Side-chain swaps in a nanobody against a head-tail adaptor protein

The starting design is a 126-residue nanobody that sits against the head-tail adaptor protein from Alcaligenaceae, mainly through its CDR2 and CDR3 loops.

Target sequence: MSLRTPQTIIPRLPGQYIGGRWQDGADGDPITIQASVQPASSGDYDQMKAEQPGRRVERMVRIYTDVRLTAAGEDNTNGDSLVWEGERYLVVAVSPWRSTALKHYRYLAVRTALP

Starting nanobody: QVQLVESGGGPVEAGGSLRLSCAASGRTFSIRFFAWFRQAPGKEREFLSVLFWSDGFTSIADSVKGRFTMSRDPAKITVYLQMNGLKPEDTAVYYCAADEEIHIRRIQRGSEDFDWGQGTQVTVSS

This is the structural model for those sequences.
Amino acid sequence: MSLRTPQTIIPRLPGQYIGGRWQDGADGDPITIQASVQPASSGDYDQMKAEQPGRRVERMVRIYTDVRLTAAGEDNTNGDSLVWEGERYLVVAVSPWRSTALKHYRYLAVRTALP
Amino acid sequence: QVQLVESGGGPVEAGGSLRLSCAASGRTFSIRFFAWFRQAPGKEREFLSVLFWSDGFTSIADSVKGRFTMSRDPAKITVYLQMNGLKPEDTAVYYCAADEEIHIRRIQRGSEDFDWGQGTQVTVSS
Repeated sequence: MSLRTPQTIIPRLPGQYIGGRWQDGADGDPITIQASVQPASSGDYDQMKAEQPGRRVERMVRIYTDVRLTAAGEDNTNGDSLVWEGERYLVVAVSPWRSTALKHYRYLAVRTALP
Repeated sequence: QVQLVESGGGPVEAGGSLRLSCAASGRTFSIRFFAWFRQAPGKEREFLSVLFWSDGFTSIADSVKGRFTMSRDPAKITVYLQMNGLKPEDTAVYYCAADEEIHIRRIQRGSEDFDWGQGTQVTVSS
């Protein structure tokens, strides 16, 4: 696990029903957290293809942090995003390291096409 | 179970400085972060900063970055908001919040489930 450094997160606000119709949440303002970001391994890519075969994955990173992020699909929302090396990555999976008492998280995040 | 008391607000001239304090008591061992918010009359609550308690790392909102900083005194279980270069638009009630879960979107938006202080008024005159 690499040294944690300041990383920019764009939180995705939760969606809500308005008049019986779902409205997606908007991006929140950027916020900085301590996290380790690494290019995903070939095993990470294989796992993503197996677990989410309909998801388009061109580039993926692995994130380690003590901060709980929201992955896409959680709570009927698109997930939080990481801005790393000038690119935006959508959080798409979480793998809690241990019991909730430790609160160490590993995430996978995929590069999105937009700025 | 956690009580938060803000202090240090008051009137100040534009360009001046204030330091707000937020002291925690009660079951403080569970606190994982502190955050500062403000709310001006007729406006929505605005996130200003968060301090993660385990390592003291802070994140400051872009709107006040360079003017505001957050810090702590771990022995007193107290956090501070140092506000420099104050402007009339900084006039608001400033609130401290804390919780036992570090969930980023809840921190930025605020949650009714956080422990909240009563607020301290900051009034910046031109």

Residues are numbered sequentially along each chain, without an antibody numbering scheme. In CDR3, binder I102 and I104 form backbone hydrogen bonds with target R68, and the I104 side chain lies in a hydrophobic patch. In CDR2, binder F57 and S59 rest on the target strand around T32, while framework F47 meets target I31. All structures and binding effects here are predictions from scoring computer-generated interfaces, not measurements.

The first candidate makes the swap I104V. Besides bonding to target R68, the isoleucine touches target P11, I31, I33, V67 and L69. The score is essentially unchanged, and the starting design remains the running best. Valine keeps the backbone bond and still reaches target P11, I31 and L69, so the patch appears to tolerate a slightly smaller aliphatic residue.

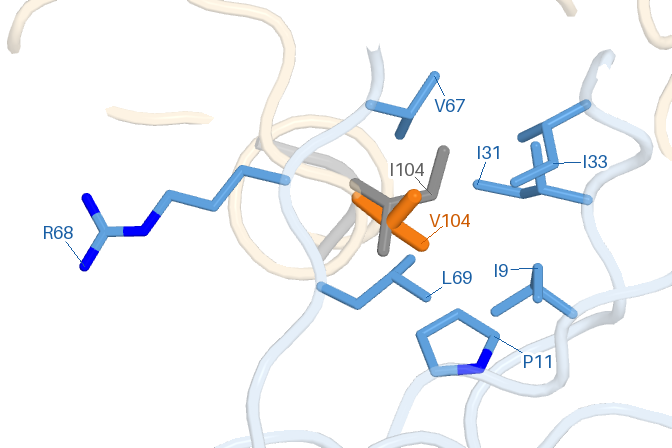
I104V beside target P11, I31, V67 and L69, with the old side chain in gray, the new one in orange and target residues in blue. The close-ups each come from a single predicted structure, whose polar contacts are dashed; the text follows the consensus of the predictions, so the two can differ.

I104Q places a polar amide where the isoleucine meets that same hydrophobic patch. This candidate scores far below the running best and is dropped. The model cannot place it reliably, so there are no new contacts to read. A plausible cause is the cost of burying an amide among side chains that offer it no hydrogen bonds.

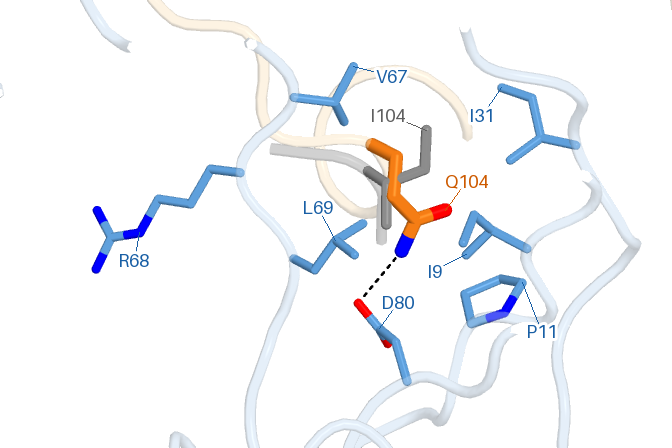
I104Q with target P11, I31, V67, R68 and L69.

With I104W, tryptophan replaces the isoleucine lying among target P11, I31 and L69. The result is far inferior by the score, and isoleucine stays. No dependable arrangement of the complex emerges. Since tryptophan is largely nonpolar, the likely problem is the size and rigid shape of its ring system.

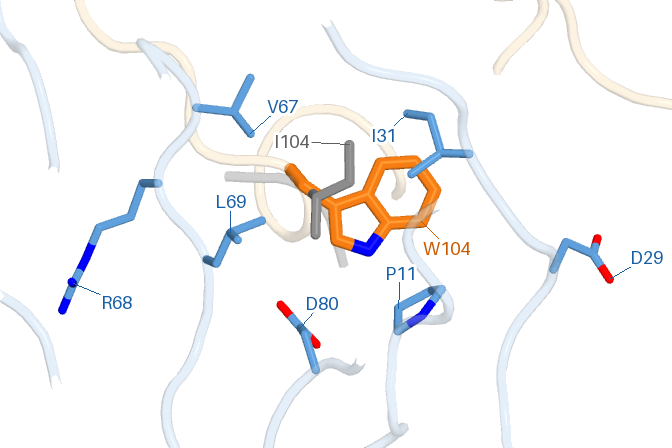
I104W with target P11, D29, I31, V67 and L69.

The next candidate is F33V + H103N. Binder F33, in CDR1, has no consistent contact with the target, while H103 leans on target R68. The modelled interface improves, and both swaps enter the running best. V33 also stays clear of the target, and N103 still meets R68. The contacts do not explain the gain, and neither swap can be credited alone.

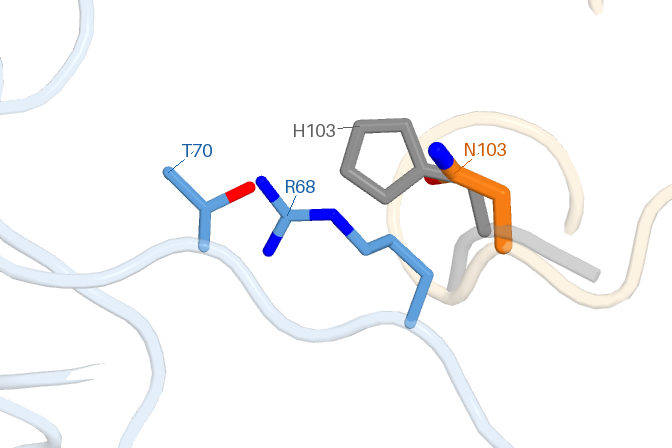
H103N beside target R68 and T70.

R32I + S59T alters CDR1 and CDR2 together. Binder R32 lies near the similarly charged target K103, and S59 touches target T32 and hydrogen-bonds to its backbone. The pair scores far below the running best and is discarded. I32 makes no steady contact, T59 keeps the hydrogen bond but leans toward target I31, and binder E101 gains a salt bridge with target R68. These changes look harmless or helpful, so the cause is unclear. Removing an apparent charge repulsion does not guarantee a better design.

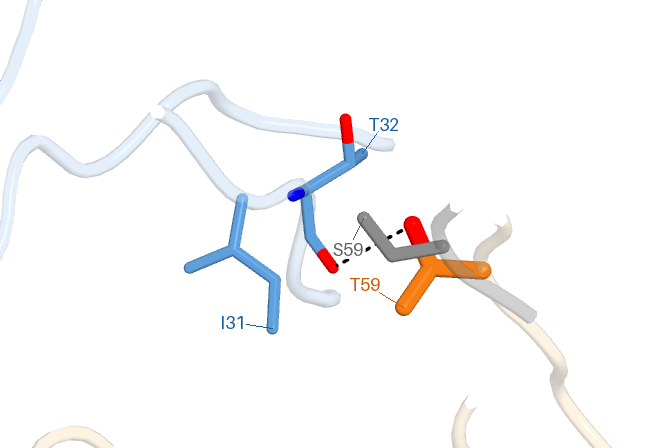
S59T beside target I31 and T32.

In F52H + Q108L, the outgoing phenylalanine only grazes target T32, I33 and V67. The glutamine contacts target P11, G28 and D29 and hydrogen-bonds to the D29 backbone. The modelled interface deteriorates sharply, so neither swap is kept. H52 grazes only V67, and L108 retains only P11. Elsewhere, binder I104 loses target P11, binder R109 loses target L13, and binder D62 approaches the similarly charged target D29, although binder E101 gains a hydrogen bond to target Y105. Such scattered changes suggest that the nanobody has shifted, which either swap could cause.

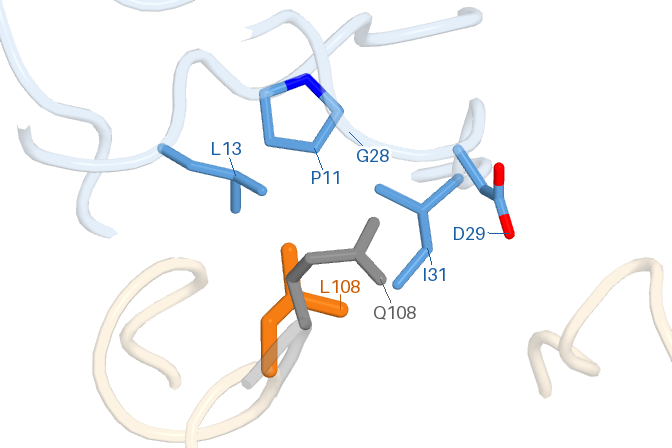
Q108L with target P11, L13, G28, D29 and I31.

I104F + I107P changes two CDR3 isoleucines. Binder I104 occupies the patch formed by target P11, I31, V67 and L69, whereas I107 just brushes I31. By the score this candidate is far inferior, and it is set aside. Its position on the target is too uncertain to interpret. The phenyl ring may fit poorly, as tryptophan seems to, or proline may distort the loop by restricting its backbone.

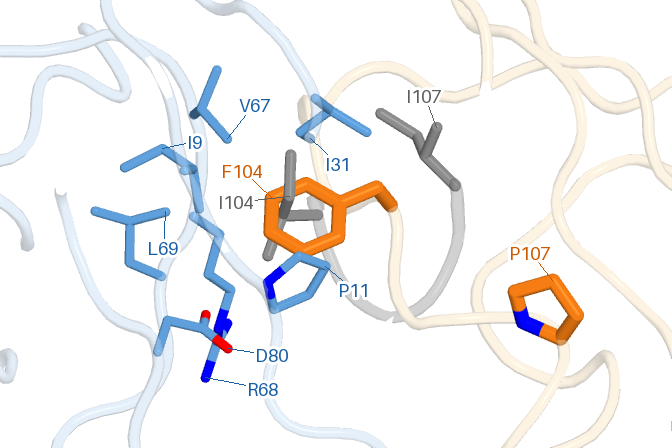
I104F + I107P with target P11, I31, V67, R68 and L69.

R105W + R109M replaces two arginines with hydrophobic residues. In the running best, binder R105 touches target P14 and T70, hydrogen-bonds to T70 and the R12 backbone, and forms a salt bridge with D75. Binder R109 rests against target L13. The candidate scores below the running best and is not retained. W105 lies against target L13 and P14 with none of the polar bonds, while M109 still meets L13. Losing those bonds is a reasonable explanation, though the two swaps are not separated.

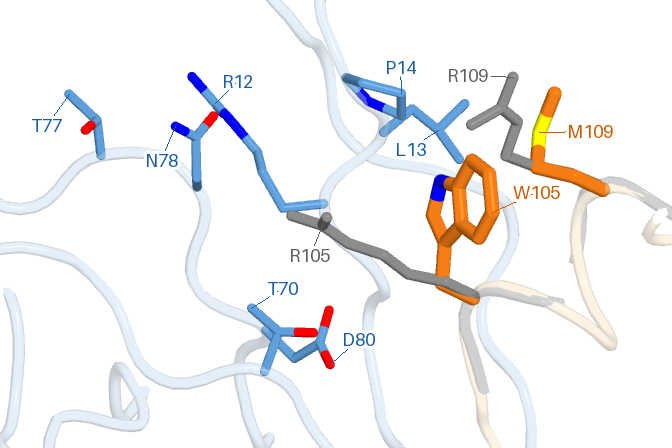
R105W + R109M with target R12, L13, P14 and T70.

R109L changes only the arginine that rests against target L13. This candidate is superior by the score and becomes the running best, adding L109 to V33 and N103. Leucine meets the same target residue. It probably suits that nonpolar neighbor better than a long, flexible, charged side chain does. The result also hints that position 105 is the costly change in R105W + R109M, although methionine is untested alone.

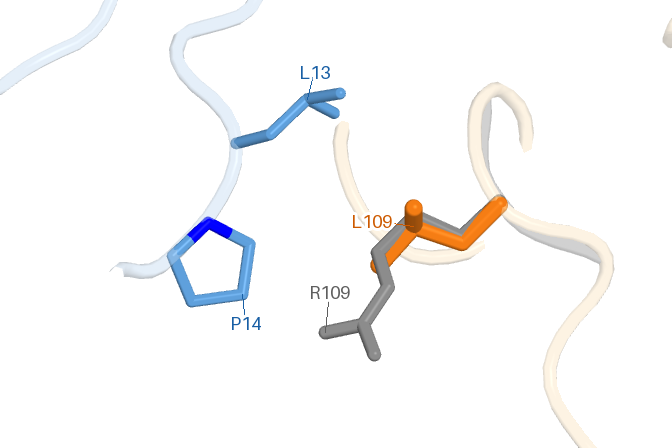
R109L beside target L13 and P14.

Q108L now comes by itself. In the running best, the glutamine lies against target P11, L13, G28 and D29 and hydrogen-bonds to the D29 backbone. The modelled interface deteriorates, and glutamine stays. Leucine keeps P11 and L13 but loses G28, D29 and the hydrogen bond. This stretch of target backbone seems to favor a polar partner, which leucine's side chain cannot provide.

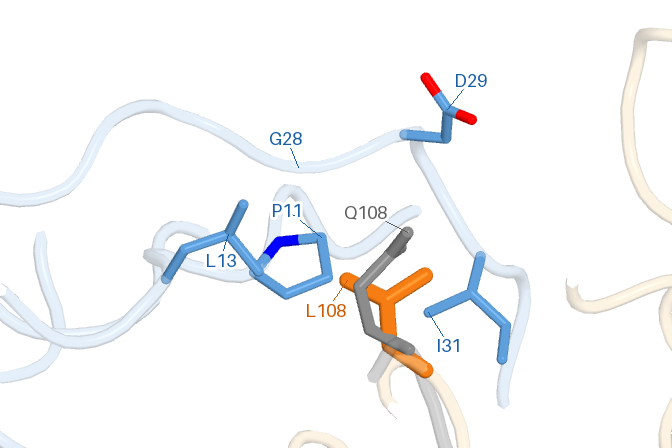
Q108L beside target P11, L13, G28 and D29.

I104L exchanges the isoleucine touching target P11, I31, V67 and L69 for its isomer. The two designs score about level, so the running best keeps I104. Leucine preserves those contacts and the backbone bond to target R68, and it also reaches target I9. Taken with the valine result, this suggests that the patch accepts several modest aliphatic shapes and that an added contact need not bring a gain.

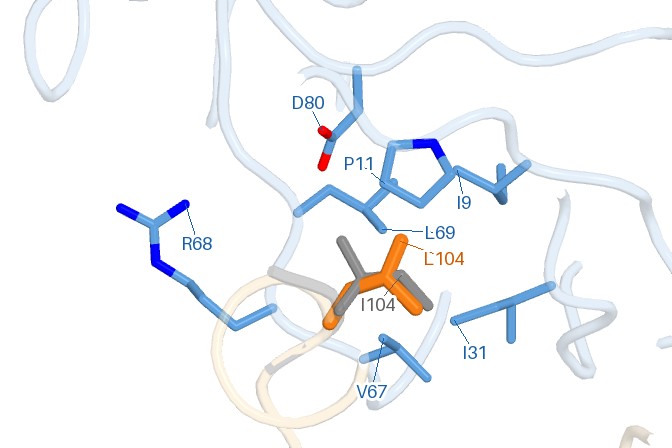
I104L with target I9, P11, I31, V67 and L69.

S30G + Q108L combines a swap at binder S30, which has no regular target partner, with replacement of the glutamine bonded to the backbone of target D29. The combination is inferior by the score and goes no further. G30 stays out of the interface, while L108 touches target P11, L13, G28 and I31 without the hydrogen bond. Every candidate containing Q108L has lost that bond and scored lower, which supports the inference that nonpolar contact does not replace it.

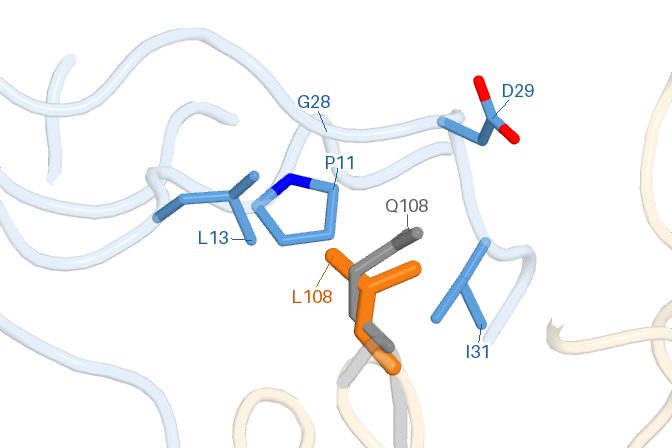
Q108L among target P11, L13, G28, D29 and I31.

I107V shortens a binder side chain that makes only glancing contact with target I31. It scores below the running best, so I107 remains. Valine brushes I31 in much the same way, and binder I104 gains contact with target I9. Nothing in these contacts accounts for the loss, though isoleucine may help support the shape of CDR3.

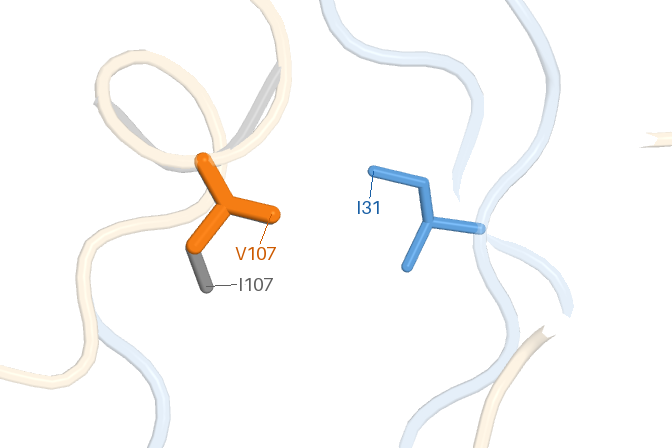
I107V beside target I31.

D55N + F57Y makes two conservative swaps in CDR2. Binder D55 lightly touches target Q34, and F57 spreads across target P6, T32, I33 and Q34. The modelled interface deteriorates, and both swaps are left behind. N55 touches Q34 as lightly as before, but Y57 keeps only Q34. The added hydroxyl may push the ring out of its seat, although an effect of removing the charge at 55 cannot be excluded.

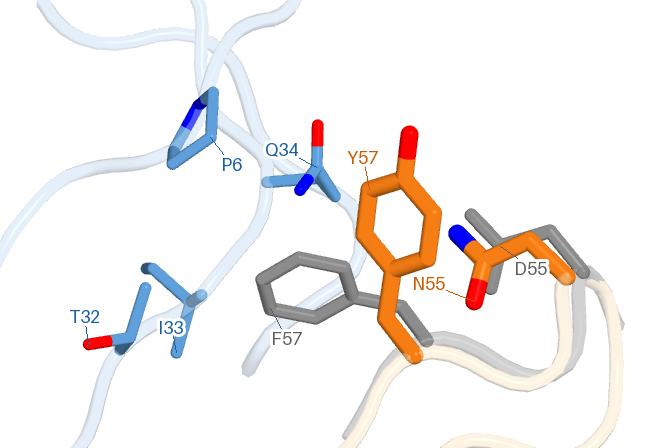
D55N + F57Y with target P6, T32, I33 and Q34.

F57W + R105A enlarges the ring lying over target P6 and T32 to Q34, and truncates the arginine, which now contacts target P14 and T70. This candidate falls far below the running best in score and is rejected. The model finds no trustworthy placement for it. Crowding at 57, lost contact at 105, or both could be responsible.

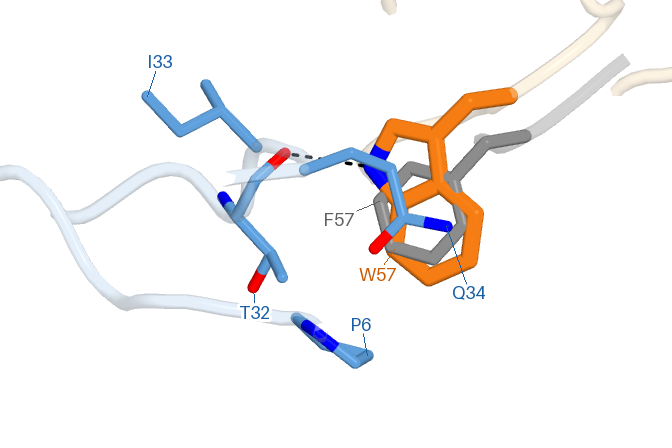
F57W with target P6, T32, I33 and Q34.

F52I puts a branched aliphatic residue in place of the ring that skims target T32, I33 and V67. The candidate is far inferior by the score, and F52 is kept. I52 has no lasting contact with the target. Losing such light contacts hardly explains so large a drop, so the phenyl ring may instead brace the neighboring binder loops. That reading also fits the earlier candidate containing F52H.

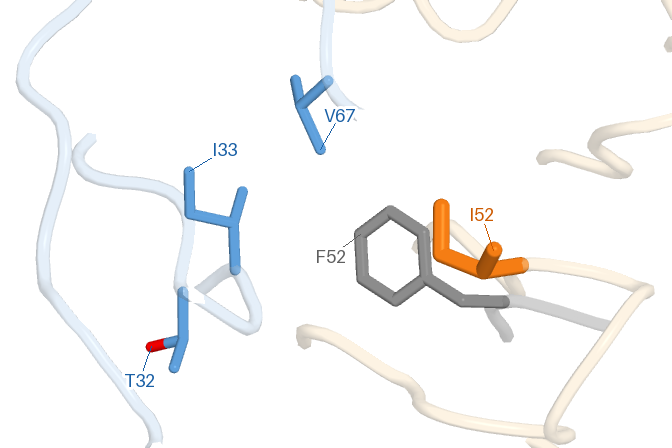
F52I beside target T32, I33 and V67.

The best design overall is F33V + H103N + R109L. It scores above the starting design, and its interface is predicted with confidence.

Final nanobody: QVQLVESGGGPVEAGGSLRLSCAASGRTFSIRVFAWFRQAPGKEREFLSVLFWSDGFTSIADSVKGRFTMSRDPAKITVYLQMNGLKPEDTAVYYCAADEEINIRRIQLGSEDFDWGQGTQVTVSS

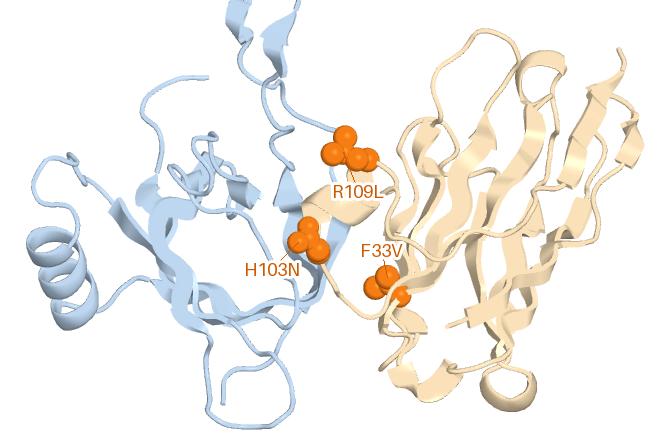
The final complex, with the target in pale blue, the binder in pale orange and the side chains changed by F33V + H103N + R109L as orange spheres.

Against this target, the predictions favor a CDR3 whose backbone pairs with target R68 through binder positions 102 and 104, with a modest aliphatic side chain at 104. Isoleucine, valine and leucine all serve there, while candidates with glutamine or an aromatic ring fare far worse. Nearby, the predictions favor glutamine at binder 108, bonded to the backbone of target D29, and leucine at 109 against target L13. Added hydrophobicity thus helps at one position and hurts at its neighbor. Arginine appears worth keeping at 105, beside target P14 and T70, and binder V33 and N103 are supported only as a pair.

Along the target strand from I31 to Q34, the favored design retains binder F47, F57 and the hydrogen-bonding S59. Larger rings at 57 look unpromising, though that evidence comes from combined swaps. The predictions also argue against replacing binder F52 or shortening I107, even though both make little contact with the target.